# Nanobody mutations against a Micrococcales restriction endonuclease

A tryptophan in a loop near the C terminus marked one side of the site on the target, a restriction endonuclease from Micrococcales. The site continued across nonpolar strand residues to a proline just beyond a helix. All structures and binding outcomes described here were predicted by computation, and none was measured in an assay.

Target sequence: MPPNHYRAGADFEREVRAHLIRHGYEVIRSAGSKTKVDLLAFKTGQVLVIQCKRNGSLPPAERVEVRRIAALIPTALPLLAARPGITFNMLTGDGPHDRTPWAPDPKETP

Starting nanobody: QVQLQESGGGLVQAGSSLRLACAATGSNLIILYGGWYRQAPGKQRGMVAIINFFGTAEYADSVKGRFTISRDNAKNTVYLQMNSLKPEDTATYYCHALVLVDPGTPSSQRSYWGQGTQVTVSS

Predicted starting complex, target first:
Amino acid sequence: MPPNHYRAGADFEREVRAHLIRHGYEVIRSAGSKTKVDLLAFKTGQVLVIQCKRNGSLPPAERVEVRRIAALIPTALPLLAARPGITFNMLTGDGPHDRTPWAPDPKETP
Amino acid sequence: QVQLQESGGGLVQAGSSLRLACAATGSNLIILYGGWYRQAPGKQRGMVAIINFFGTAEYADSVKGRFTISRDNAKNTVYLQMNSLKPEDTATYYCHALVLVDPGTPSSQRSYWGQGTQVTVSS
Repeated sequence: MPPNHYRAGADFEREVRAHLIRHGYEVIRSAGSKTKVDLLAFKTGQVLVIQCKRNGSLPPAERVEVRRIAALIPTALPLLAARPGITFNMLTGDGPHDRTPWAPDPKETP
Repeated sequence: QVQLQESGGGLVQAGSSLRLACAATGSNLIILYGGWYRQAPGKQRGMVAIINFFGTAEYADSVKGRFTISRDNAKNTVYLQMNSLKPEDTATYYCHALVLVDPGTPSSQRSYWGQGTQVTVSS
């Protein structure tokens, strides 16, 4: 049986969560389909407010909501996670093209 | 290389105003958030004000109503307007910023501190 879009989206959210954990974030994943954002990630001095859309298409109301939530927190960034692989963009405005590529810091090694 | 350059410190009388500036120098960067911290001799460094990407500010209680943080994204500069200065505001003021370097490519954020600027307020 082929996976449905809900399962594929939830799998992607878990993949993004694991990726950020590897980069030193604590990550809380929202439950259910009625939540305002998919992931909240944080570490000392930074919060990430993240919506995951595999196809990179985030509806206008969702773009506004992610940015509104991030604006409440002094160190928060509004992010969209998408395919291919895991690609992050910071939502620099409410428009569909108001995006800037972003990546977490590489984990330091001795 | 990215550097944070503070300016605007000095010696002033109580009740005076100063405006500190913190300019991020380098090419192809965005300040994600910034702030001002201060440290007096024998004290720990403390937050004075921070400003996020959206321009939302937070202040230490001791400066609220007297200090205003702002940012100019075109100049990659964060400002601290300090009004009604008191002798208790005497400290070295440090700029901090989280900066996204090379935002046109997959890029990473990095934290920077300035070297500090002295503010001295005499009675």

Residues were numbered sequentially along each chain, without an antibody numbering scheme. At the start, the binder's CDR2 covered target Ala71 and Pro74, CDR1 met Leu77 and Met90, and CDR3 lay against Trp102. Each variant was made from, and compared with, the best design so far, called the incumbent.

## Variant 1: p.Ser107Phe

The CDR3 mutation p.Ser107Phe reduced predicted binding and was dropped. The serine had made no steady target contact, and the variant could not be placed confidently, so the contacts did not explain the loss.

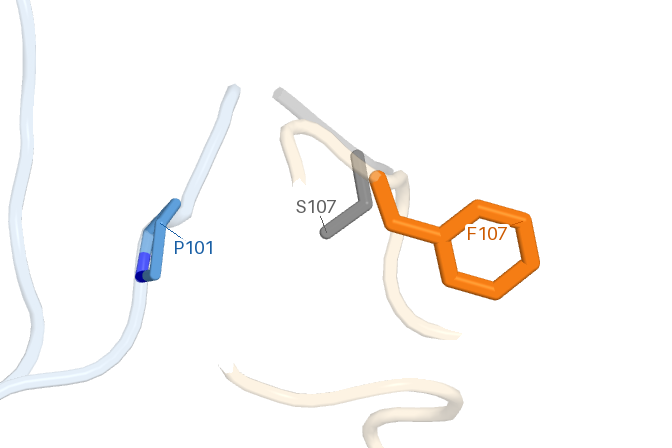
Binder p.Ser107Phe near target Pro101, with the old side chain in gray, the new one in orange and the target in blue. These views use one predicted model apiece and draw its polar contacts as dashes; some don't hold up in repeat predictions, and the text doesn't count them.

## Variant 2: p.Ala57Thr

With p.Ala57Thr in CDR2, computed binding went down. Alanine had no steady contact, and threonine only grazed target Pro74. Binder Asn52 switched its hydrogen bond from the target backbone at Ala71 to Pro74, and binder Phe53 lost target Met90. The branched side chain may have disturbed the loop, and it was not kept.

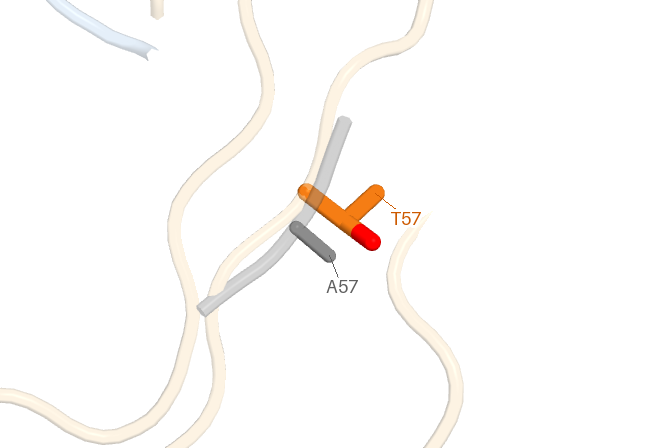
Binder p.Ala57Thr, with no target residue close enough to draw.

## Variant 3: p.Asn52Arg

The predicted effect of p.Asn52Arg in CDR2 was strongly negative. Asparagine had hydrogen-bonded to the backbone of target Ala71 and rested against Pro74. Arginine, probably too long for such a close approach, left the binding mode uncertain. The incumbent stood.

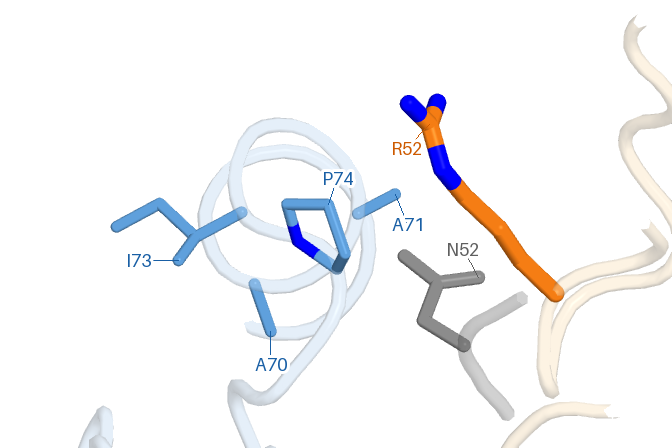
Binder p.Asn52Arg beside target Ala70, Ala71, Ile73 and Pro74.

## Variant 4: p.Phe54Gln

Predicted binding was essentially unchanged by p.Phe54Gln in CDR2. The ring had contacted target Arg67, Ala70, Ala71 and Pro78. Glutamine stayed against Arg67 and Ala71 and hydrogen-bonded to the arginine's side chain and backbone, plausibly offsetting the lost packing. The incumbent retained phenylalanine.

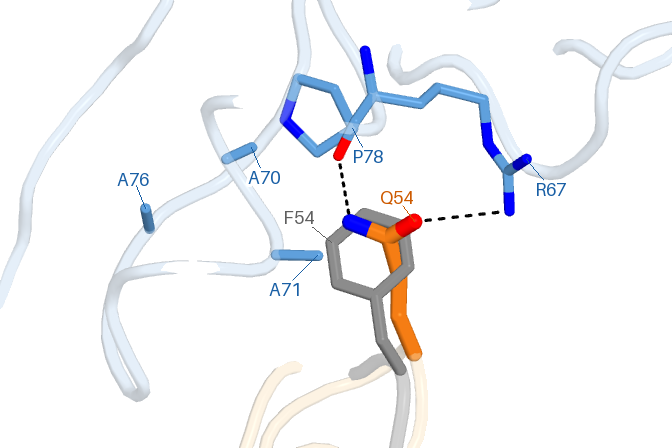
Binder p.Phe54Gln among target Arg67, Ala70, Ala71 and Pro78.

## Variant 5: p.Thr56Lys, p.Glu58Ser and p.Gln109Ile

Together, p.Thr56Lys and p.Glu58Ser in CDR2 and p.Gln109Ile in CDR3 sharply reduced predicted binding. Binder Thr56 had hydrogen-bonded to the backbone of target Ala71, binder Glu58 had touched target Pro74, and binder Gln109 had hydrogen-bonded to target Gln46, Trp102 and Asp105. An isoleucine side chain cannot form such bonds, but no reliable complex emerged and no single cause was isolated. All three were dropped.

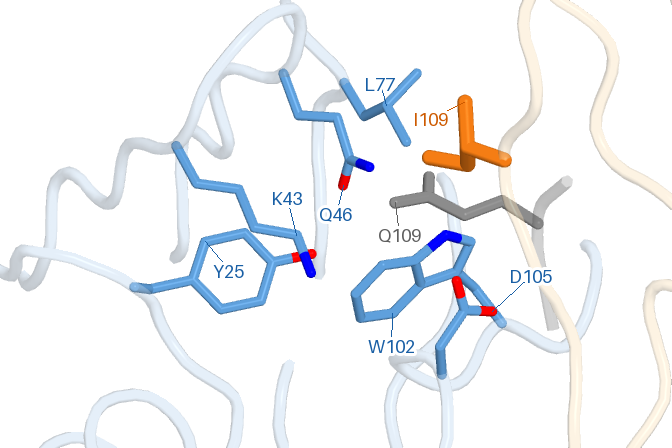
Binder p.Gln109Ile near target Tyr25, Gln46, Trp102 and Asp105.

## Variant 6: p.Phe53Asn

The CDR2 mutation p.Phe53Asn gave a far poorer predicted binder and was discarded. Phenylalanine had covered target Met90 and Thr92, whereas the variant had no dependable placement. A small polar amide probably could not replace the ring's broad nonpolar surface.

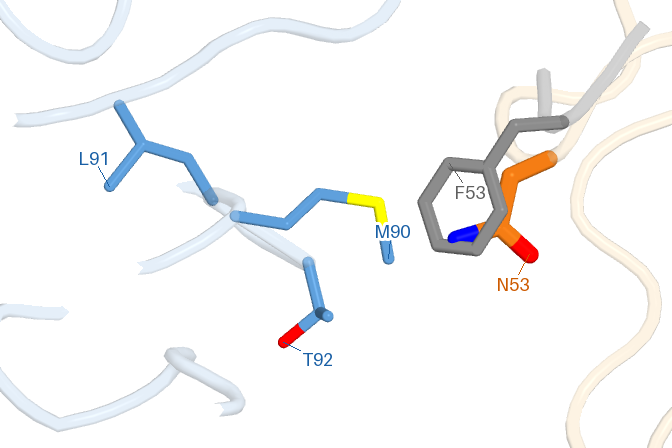
Binder p.Phe53Asn facing target Met90, Leu91 and Thr92.

## Variant 7: p.Ser108Pro

Computed binding went up with p.Ser108Pro in CDR3, and this variant became the incumbent. Serine had only brushed target Ala103 and Asp105, while proline sat against Pro106. Binder Arg110 also reached that target proline, and binder Gln109 gained a backbone-to-backbone hydrogen bond with target Ala103. Proline restricts backbone motion and may have steadied the loop. The gain came despite binder Asn52, Phe54 and Pro103 losing interactions with target Ala71, Ala70 and Thr100, respectively.

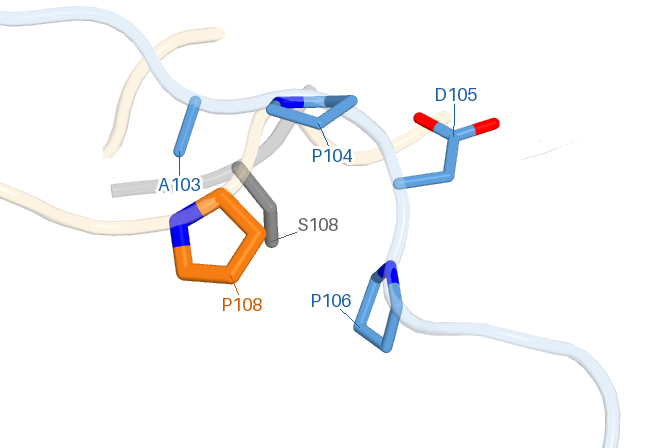
Binder p.Ser108Pro alongside target Ala103, Pro104, Asp105 and Pro106.

## Variant 8: p.Glu58Phe

In CDR2, p.Glu58Phe was predicted to boost binding and was carried forward. Glutamate had touched only target Pro74, but phenylalanine spread over Leu72, Ile73 and Pro74, a nonpolar patch that likely suited a ring better than a charge. Binder Asn52 regained its bond to target Ala71 while leaving Pro74, and binder Phe54 recovered target Ala70.

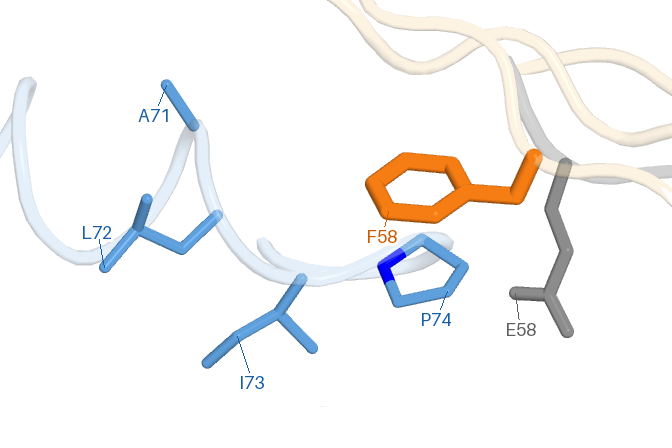
Binder p.Glu58Phe beside target Ala71, Leu72, Ile73 and Pro74.

## Variant 9: p.Phe54Leu, p.Phe58Tyr and p.Arg110Tyr

Combining p.Phe54Leu and p.Phe58Tyr in CDR2 with p.Arg110Tyr in CDR3 had a large negative predicted effect, so the incumbent stayed. Binder Phe54 had lain against the target helix and Pro78, binder Phe58 had covered target Leu72 to Pro74, and binder Arg110 had skimmed target Asp105. The added hydroxyl at position 58 might have suited its nonpolar patch poorly, but the complex was too uncertain to assign blame.

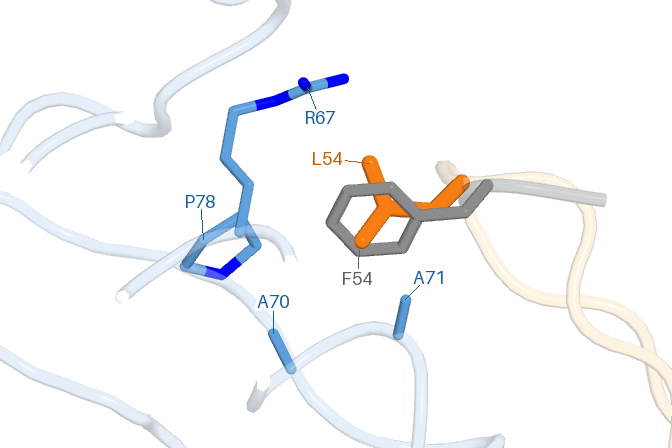
Binder p.Phe54Leu near target Arg67, Ala70, Ala71 and Pro78.

## Variant 10: p.Ser107Phe

On the updated incumbent, p.Ser107Phe again diminished predicted binding and was set aside. Serine had lightly touched target Trp102 and Ala103, and phenylalanine found no steady partner. Binder Asn52 regained target Pro74, but binder Leu100 lost target Trp102, which may have mattered more.

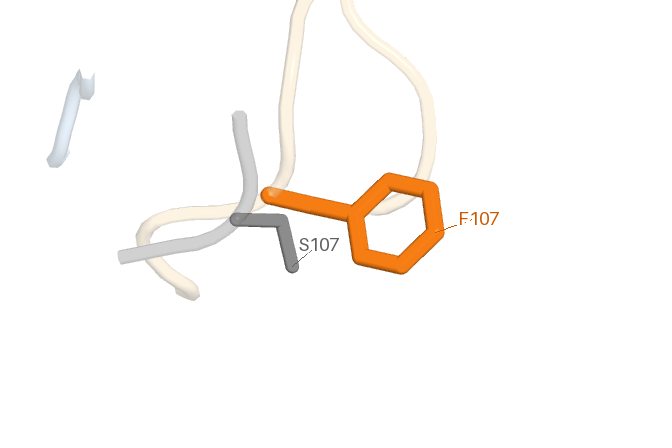
Binder p.Ser107Phe, with no target residue within drawing range.

## Variant 11: p.Ile50Thr and p.Asn52Trp

Computed binding fell steeply with the CDR2 pair p.Ile50Thr and p.Asn52Trp, and neither was kept. Isoleucine had leaned on target Pro74, and asparagine had hydrogen-bonded to the target backbone at Ala71 and Ile73. The variant could not be positioned reliably. As with arginine, bulk at position 52 was a plausible cause, though the smaller, more polar residue at 50 could have contributed.

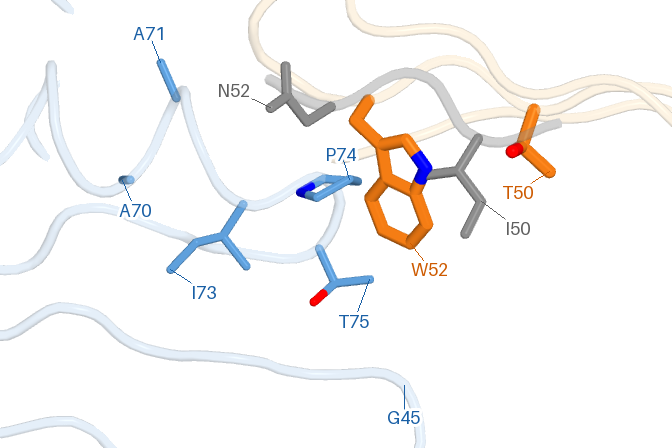
Binder p.Ile50Thr and p.Asn52Trp around target Ala71, Ile73, Pro74 and Thr75.

## Variant 12: p.Tyr33Leu, p.Phe53Tyr and p.Leu100Gly

The mutations p.Tyr33Leu, p.Phe53Tyr and p.Leu100Gly, one in each CDR, made a much poorer predicted binder. The original tyrosine had bonded to the backbone of target Gly45 and touched Thr75, the phenylalanine had covered Met90 and Thr92, and the leucine had met Trp102. Altering all these regions at once may have been too disruptive, and no trustworthy complex resulted. The incumbent remained.

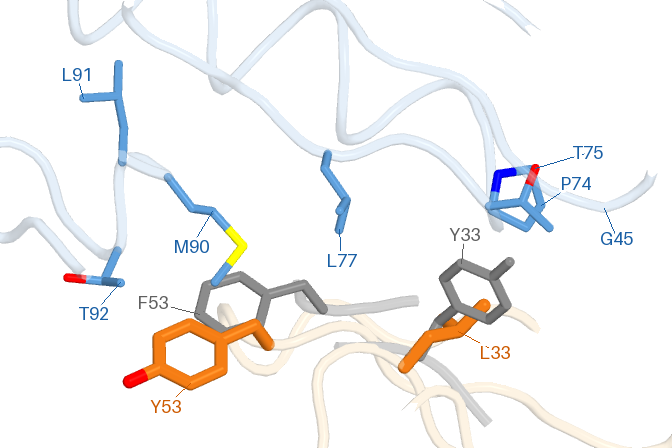
Binder p.Tyr33Leu and p.Phe53Tyr with target Gly45, Thr75, Met90 and Thr92.

## Variant 13: p.Leu100Met, p.Gly104Tyr and p.Ser107Phe

The CDR3 set p.Leu100Met, p.Gly104Tyr and p.Ser107Phe improved predicted binding and entered the incumbent. Methionine preserved the contact with target Trp102. Glycine's backbone had hydrogen-bonded to target Thr100, whereas tyrosine rested on Pro101. Phenylalanine replaced serine's faint contacts by reaching Pro106, Thr109 and Pro110 in the target's tail.

Elsewhere, binder Tyr33, Asn52 and Phe53 added packing against target Gly45, Pro74 and Leu77, respectively, while binder Gln109 lost interactions with target Tyr25, Ala103 and Pro104. Since p.Ser107Phe alone had twice been unfavorable, its neighbors may have repositioned it or simply outweighed its cost.

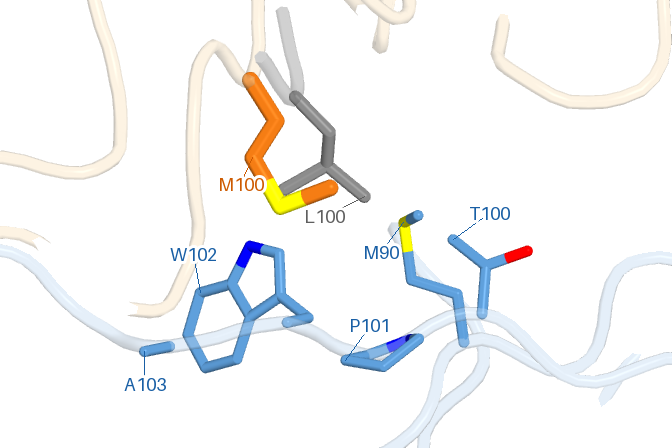
Binder p.Leu100Met near target Met90, Thr100, Pro101 and Trp102.

## Variant 14: p.Phe54Leu and p.Tyr104His

The predicted effect of p.Phe54Leu in CDR2 with p.Tyr104His in CDR3 was positive, and both were carried forward. Leucine kept the ring's contacts with target Arg67, Ala70, Ala71 and Pro78, while histidine gave up Pro101 and had no steady partner. Binder Asn52 and Thr56 gained hydrogen bonds to the target backbone at Ala70 and Ala71, respectively. The smaller leucine may have let CDR2 settle closer, although neither mutation was tested alone.

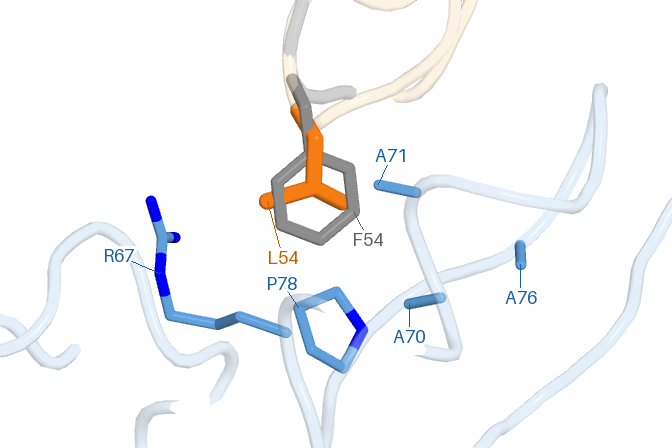
Binder p.Phe54Leu among target Arg67, Ala70, Ala71, Ala76 and Pro78.

## Variant 15: p.Leu32Phe and p.Phe58Trp

Predicted binding was greatly reduced by p.Leu32Phe in CDR1 with p.Phe58Trp in CDR2, and the incumbent held. Binder Leu32 had nestled against target Leu77 and Met90, and binder Phe58 against target Leu72 to Pro74. Either larger side chain might have crowded the interface, but the variant's placement was too doubtful to tell.

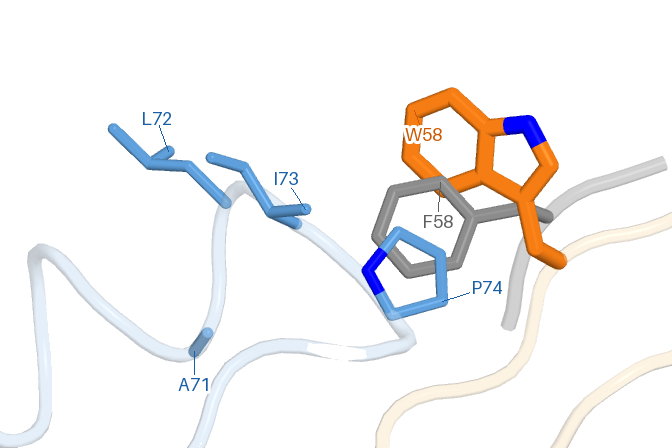
Binder p.Phe58Trp beside target Ala71, Leu72, Ile73 and Pro74.

## Variant 16: p.Ile30Val and p.Leu32Phe

The CDR1 pair p.Ile30Val and p.Leu32Phe was predicted to diminish binding severely and was dropped. Valine lost isoleucine's contact with target Thr100. Phenylalanine still met target Leu77 and Met90, but the nanobody shifted. Binder Phe53 picked up target Arg67 and Ala70, while binder Tyr33 and Asn52 lost their hydrogen bonds to target Gly45 and Ala70. Both variants carrying p.Leu32Phe fared badly, suggesting limited room there without proving it.

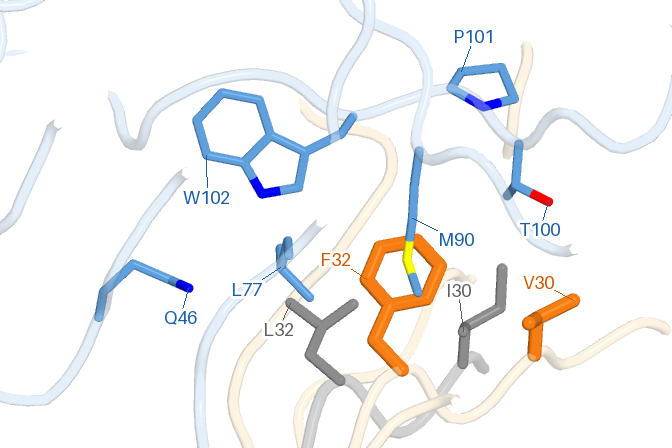
Binder p.Ile30Val and p.Leu32Phe near target Leu77, Met90, Thr100 and Trp102.

## The final design

Variant 14 was the best overall, a far better predicted binder than the start, with a confidently modelled interface. It carried p.Phe54Leu, p.Glu58Phe, p.Leu100Met, p.Gly104His, p.Ser107Phe and p.Ser108Pro.

Final nanobody: QVQLQESGGGLVQAGSSLRLACAATGSNLIILYGGWYRQAPGKQRGMVAIINFLGTAFYADSVKGRFTISRDNAKNTVYLQMNSLKPEDTATYYCHALVMVDPHTPFPQRSYWGQGTQVTVSS

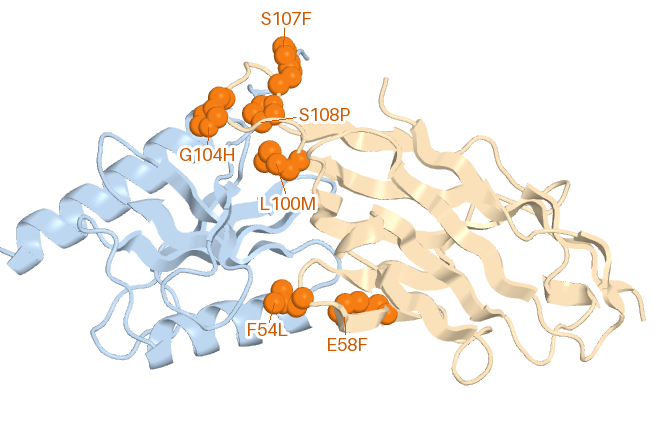
The final complex, with the target in pale blue, the binder in pale orange and side chains that differ from the start as orange spheres.

## What the target wanted from a binder

The predictions favored nonpolar side chains fitted to the target's nonpolar patches. Binder Ile50 and Phe58 covered the region around target Pro74, binder Leu32 and Phe53 covered target Leu77 and Met90, and leucine or methionine at binder position 100 met target Trp102. Phenylalanine at 58 and proline at 108 had the clearest support, each improving predicted binding on its own. Position 54 was more tolerant, accepting phenylalanine, glutamine or leucine.

The favored designs also retained hydrogen bonds from binder Tyr33 and a compact Asn52 to the target backbone, joined in the final design by Thr56, and from binder Gln109 to target Gln46, Trp102 and Asp105.

The predictions disfavored arginine at binder position 52, asparagine at 53, threonine at 57, and phenylalanine at 107 without accompanying CDR3 mutations. On the weaker evidence of combined mutations, they also argued against larger residues at 32 and 58, tryptophan at 52, and nonpolar replacements for Tyr33 or Gln109.